# A minibinder for a phage NTP pyrophosphohydrolase

The target is a DR2231-like NTP pyrophosphohydrolase from an uncultured Caudovirales phage.

Target sequence: MPLDVLMFQQACDQKPSPENAALYKSLMEEEFKEFIEAHWVKDDTEMLDGCMDLIWVTLGFCHMKGYDVQGAWDEVLRSNMAKVDPVTRKVTRREDGKILKPEGWKEPQLSKYTKKKLS

Starting binder sequence: MSDEEQIYDLMREIARIARRRARRRRAFLWAAMARGVLHRITAADLRAVDDPADDADFYRKLRELRRVIRQSPPDPDELRFFRRFLRRVTRRYQ

All structures and outcomes described here are computational predictions for the binding interface, and none has been measured.

## The C-terminal parts of helices 1 and 4

Trial 1 makes the change A34G in the binder, and the model suggests that it enhances recognition of the target. In helix 1, A34 only grazes target C12 and D13, and glycine stays lightly in touch with both while also brushing target Q14. Elsewhere, binder W30 gains packing against target W56, and binder R92 against target E34. Removing the methyl group may let the helix settle closer. G34 is carried forward.

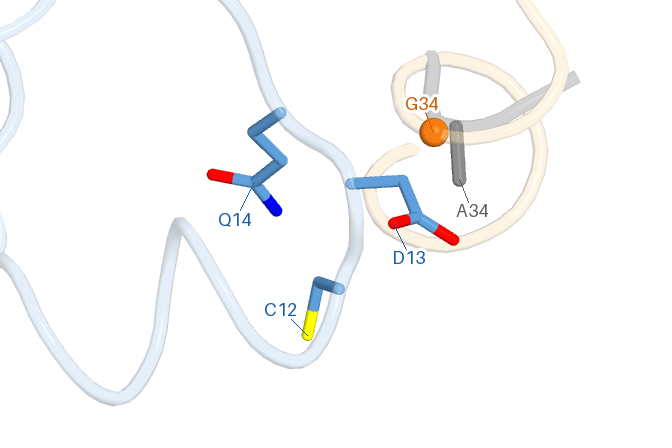
A34G beside target C12, D13 and Q14, with the old side chain in gray, the new one in orange and target residues in blue. Throughout, dashed lines are the polar contacts of just the one model drawn; a bond that most other predictions lack is treated as absent in the text.

Trial 2 puts R92H in place, and predicted binding is weaker than for the best design so far. From helix 4, R92 lies against target K33 and E34 and forms salt bridges with target E34 and E37. With histidine, the model cannot place the binder confidently, so there are no new contacts to compare. Histidine is shorter and mostly uncharged at neutral pH, which probably makes it a poor partner for these glutamates. R92 stays.

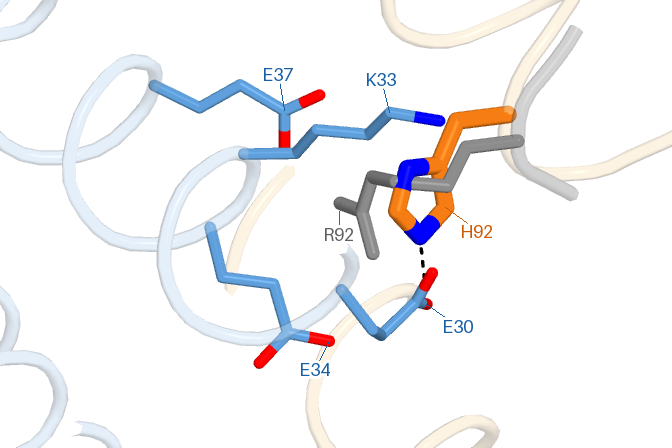
R92H with target E30, K33, E34 and E37.

Trial 3 tries R92E, and the binder is predicted to fall far short of the best design so far. Again, no reliable bound arrangement emerges. Glutamate puts a negative charge where arginine pairs with target E34 and E37. The two trials together suggest that losing the positive charge is costly and reversing it costlier still, so arginine is kept.

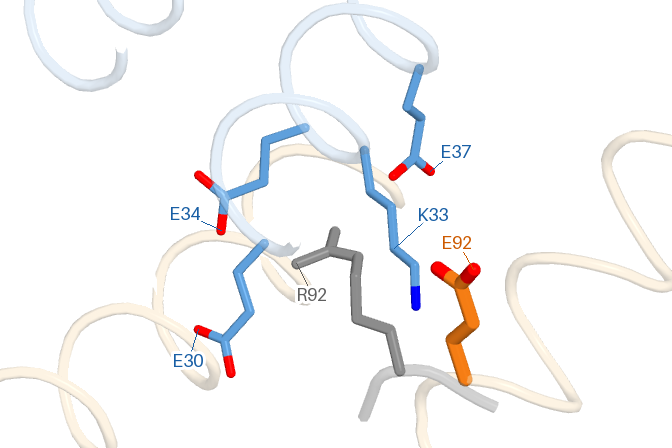
R92E with target E30, K33, E34 and E37.

In trial 4, M33A appears to boost predicted binding. Binder M33, in helix 1, spreads across target Q14, N20, L23 and Y24, whereas alanine rests only on Q14. Meanwhile, the backbone of binder W30 gains a hydrogen bond to target Q14, and binder H39 adds one to target E19. A side chain that touches a lot is not necessarily helping: methionine may be holding its neighbors away from their partners. A33 joins G34 in the best design so far.

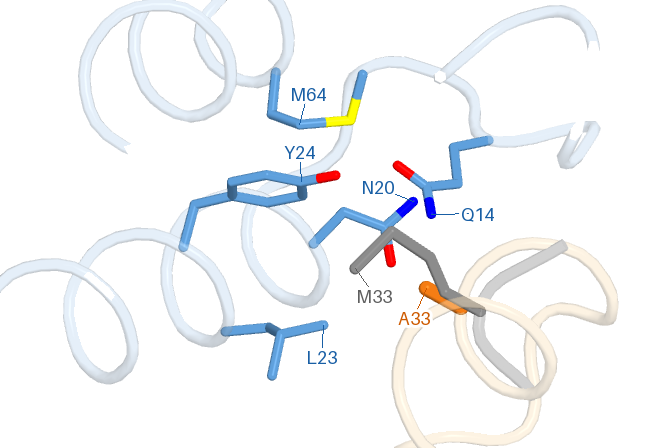
M33A with target Q14, N20, L23, Y24 and M64.

## Along the face of helix 1

Trial 5 introduces W30L, and computed affinity stands about level with that of the best design so far. Binder W30 nestles among target F8, Y24, L27 and W56 and hydrogen-bonds to Y24. Leucine keeps only the packing on Y24 and L27 and the backbone bond to target Q14. Binder A33 also loses touch with Q14 and binder H39 gives up its added bond to target E19, while binder R88 gains contact with target E37. A smaller hydrophobic group seems sufficient here, but with no clear gain, W30 remains.

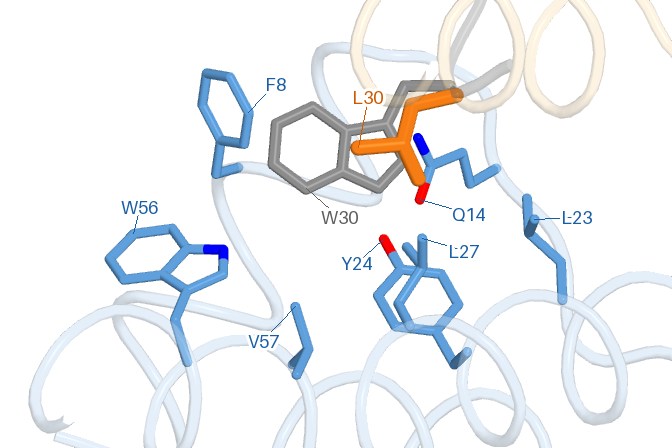
W30L with target F8, Q14, L23, Y24, L27, W56 and V57.

Trial 6 makes R12H, which according to the model probably impairs recognition severely. Early in helix 1, R12 lies along target V41 and D43 and donates a hydrogen bond to the backbone of V41. The histidine variant cannot be positioned with confidence. Its short, stiff side chain may be unable to reach that backbone while covering the same surface. R12 is retained.

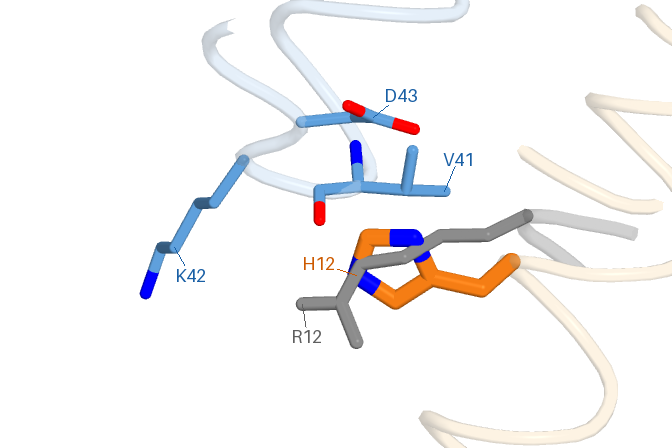
R12H with target V41, K42 and D43.

With L29R in place in trial 7, predicted binding is about the same as for the best design so far. In helix 1, L29 leans on target L23, whereas arginine hydrogen-bonds to target S26 and forms a salt bridge with target E30. Binder R26 also engages E30, and binder Y8 meets target K42. In exchange, binder R16 and R26 lose their salt bridges to target E46 and D53 respectively, and binder R19 loses its bond to the backbone of target D49. The gains and losses may simply cancel, and L29 stays.

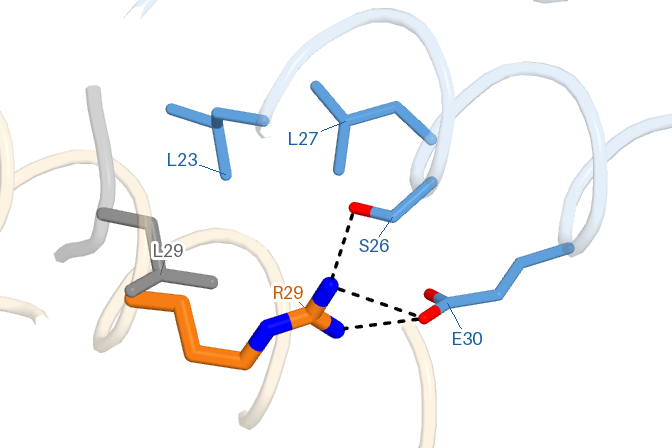
L29R with target L23, S26, L27 and E30.

## Helix 4 at target E37 and W40

Trial 8 tests F85M, and the binder is predicted to match the best design so far. Binder F85 sits against target W40 and V41, and methionine covers both while also reaching target E37. This patch seems to need hydrophobic bulk more than an aromatic ring. The change is not adopted.

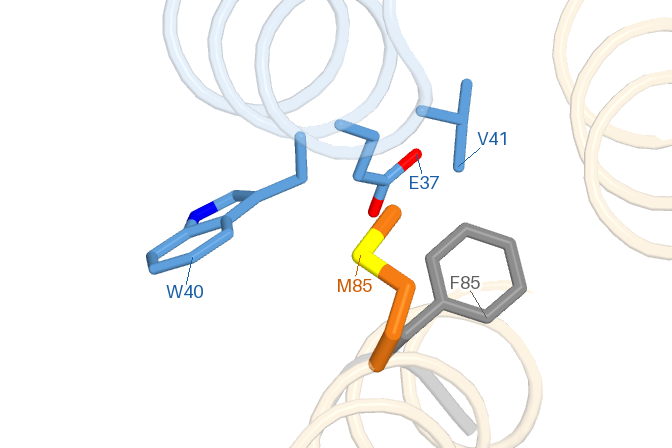
F85M with target E37, W40 and V41.

In trial 9, R88S appears to give predicted binding a large boost. Binder R88 lies against target W40 but forms no salt bridge. Serine preserves contact with W40 and both touches and hydrogen-bonds to target E37, while the backbone of neighboring binder V89 gains a bond to E37 too. A small hydroxyl-bearing side chain probably lets helix 4 approach more closely, so even near an acidic residue, arginine is not automatically the better choice. S88 is carried forward with G34 and A33.

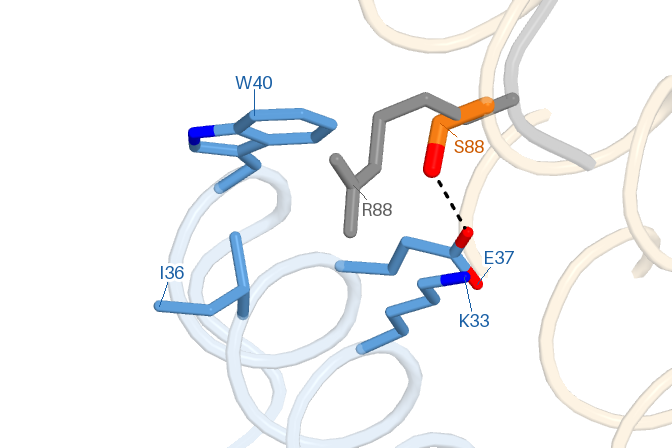
R88S with target K33, I36, E37 and W40.

## The middle of helix 1

Trial 10 makes A22G, and computed affinity falls far below that of the best design so far. Binder A22 rests against target E30, and with glycine the model finds no dependable placement for the binder. Glycine removes that contact surface and tends to destabilize a helix, which may matter more here, among the salt-bridging arginines, than toward the helix end at position 34. A22 is kept.

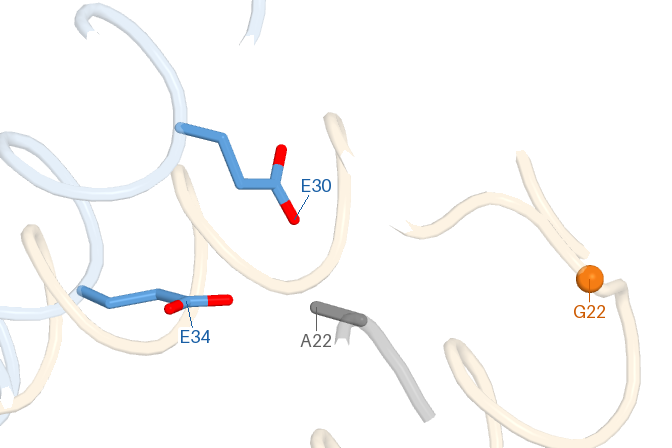
A22G, with the variant overlaid on the earlier design's pose, beside target E30 and E34.

Trial 11 returns to W30L, now with S88 present, and the model suggests that recognition is left intact. Leucine again keeps the packing on target Y24 and L27 and the backbone bond to target Q14, giving up target F8, W56 and the hydrogen bond to Y24. Binder A22 and A33 lose their contacts with target E30 and Q14, and binder H39 loses its added bond to target E19. The position thus tolerates leucine in both backgrounds, though tryptophan stays.

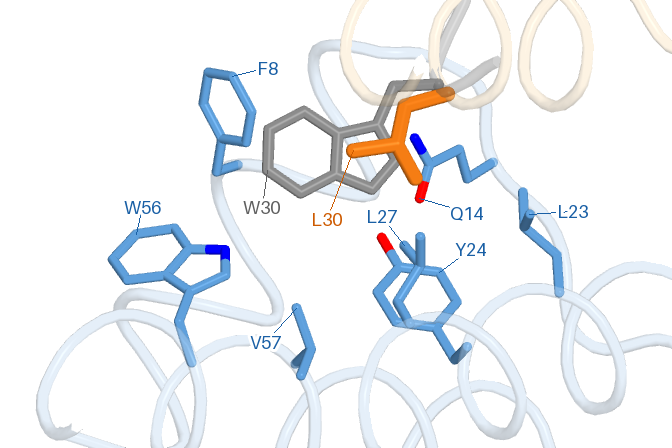
W30L with target F8, Q14, L23, Y24, L27, W56 and V57.

## Helices 3 and 4 away from the target

With D77E in place in trial 12, computed binding is essentially that of the best design so far. Neither aspartate nor glutamate at this helix 4 position makes lasting contact with the target. Lengthening the side chain while keeping its charge presumably changes little that the target encounters. D77 remains.

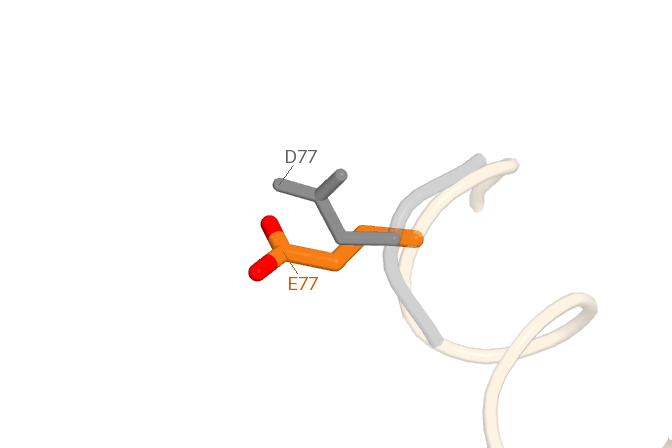
D77E, with no target residue near enough to be drawn.

Trial 13 introduces L62V, and the binder is expected to perform on a par with the best design so far. Position 62 lies in helix 3, and neither side chain touches the target consistently. An interface prediction says little about what such a change does to the binder's own stability. L62 is kept.

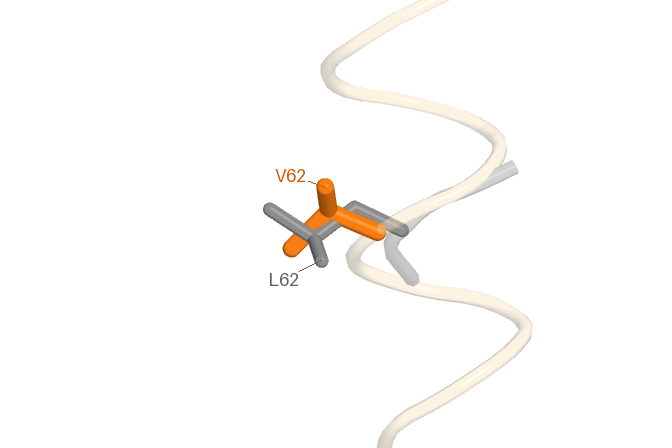
L62V, with no target residue near enough to be drawn.

## Helix 1 from position 18 to position 34

In trial 14, A18H appears to compromise predicted binding. Binder A18 only skims target E34, and the larger histidine brushes target E30, E34 and E37 without forming a firm interaction. Binder Y8 gains contact with target K42, but binder S88 no longer packs against E37 and binder V89 loses its backbone bond to it. The ring may crowd the glutamate that helix 4 relies on, showing how a change in one helix can disturb another. A18 stays.

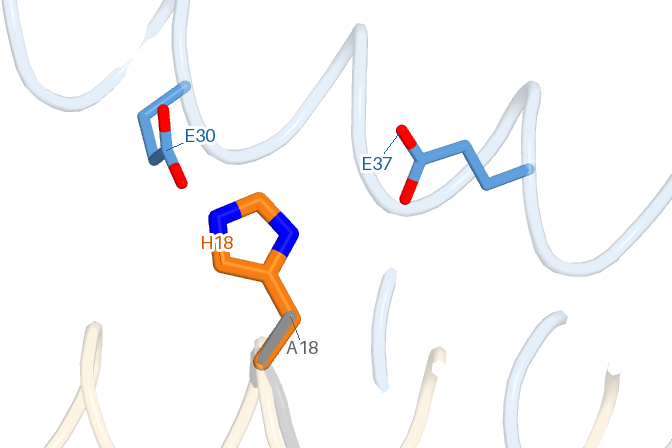
A18H with target E30 and E37.

Trial 15 makes L29I, and predicted affinity stands far below that of the best design so far. Isoleucine touches target L23 just as leucine does, so the local contact does not explain the drop. Elsewhere, binder A22 loses its packing on target E30, binder R92 its salt bridge to E30, and binder H39 its added bond to target E19. Unlike leucine and the tolerated arginine, isoleucine branches right next to the backbone, which might strain or shift the helix. L29 is retained.

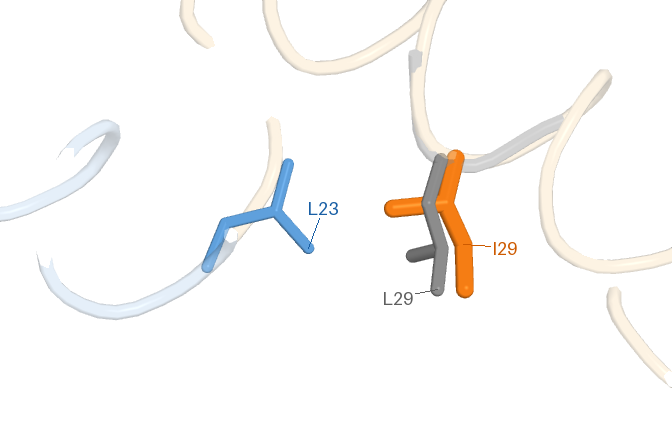
L29I with target L23.

Trial 16 makes G34A, restoring the starting residue, and the model indicates that this probably impairs recognition greatly. Where glycine lightly skirts target C12, D13 and Q14, alanine presses on D13. Binder W30 loses its backbone bond to target Q14, binder A33 its contact with Q14, and binder H39 its added bond to target E19. In agreement with trial 1, even a methyl group seems enough to prop the helix away from this target loop. G34 stays.

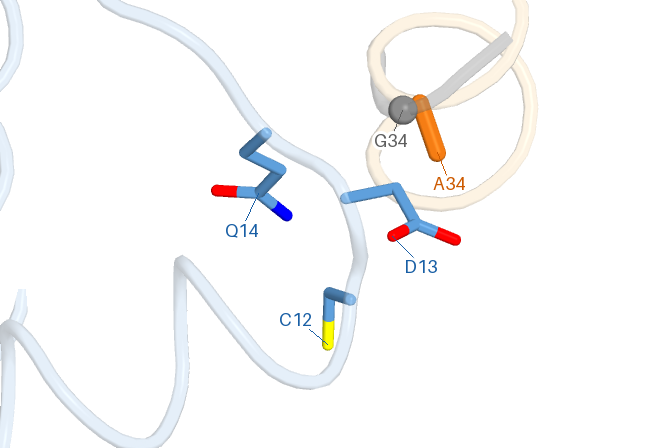
G34A with target C12, D13 and Q14.

With W30N in place in trial 17, predicted binding is weaker than for the best design so far. Asparagine keeps the backbone bond to target Q14 and hydrogen-bonds to target Q14 and Y24, but the packing on target F8, Y24, L27 and W56 disappears. Binder A22 and R92 also lose their hold on target E30. Since leucine is tolerated without a side-chain hydrogen bond, hydrophobic contact with Y24 and L27 is probably what counts here. W30 is kept.

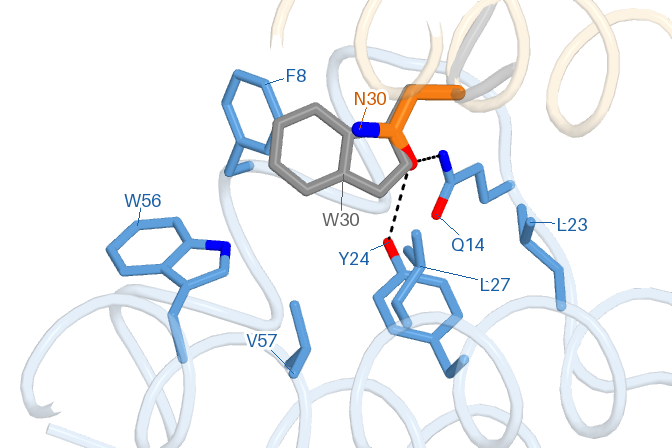
W30N with target F8, Q14, L23, Y24, L27, W56 and V57.

## What the target wants from a binder

The best design overall carries M33A, A34G and R88S. It is predicted to bind far better than the starting design, and its interface is modelled with confidence.

Final binder sequence: MSDEEQIYDLMREIARIARRRARRRRAFLWAAAGRGVLHRITAADLRAVDDPADDADFYRKLRELRRVIRQSPPDPDELRFFRRFLRSVTRRYQ

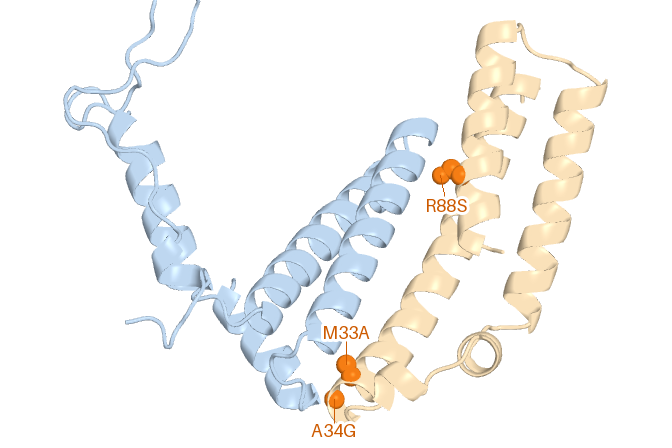
The whole final complex, with the target in pale blue, the binder in pale orange and side chains that differ from the start as orange spheres.

The predictions favor long, positively charged side chains facing the target's acidic surface. Binder R92 pairs with target E30, E34 and E37, and binder R12 holds the backbone of target V41. Binder R16, R19, R23 and R26 form further salt bridges across target E31, E34, D43, E46 and D53, though their individual importance is untested.

Hydrophobic side chains are favored on either side of this charged region. Tryptophan or leucine at binder position 30 covers target Y24 and L27, and phenylalanine or methionine at position 85 covers target W40 and V41. Binder Y8, M11 and F81 add to the latter patch, while binder L38 and H39 meet target E19.

Where the helices approach the target closely, the predictions favor small residues in the binder: alanine at 18, 22 and 33, glycine at 34, and serine at 88 to bond with target E37. They argue against histidine at 12, 18 or 92, a negative charge at 92, asparagine at 30, isoleucine at 29 and glycine at 22. Restoring bulk at 33, 34 or 88 is also disfavored, since each predicted gain comes from a smaller side chain that seems to let its neighbors reach the target.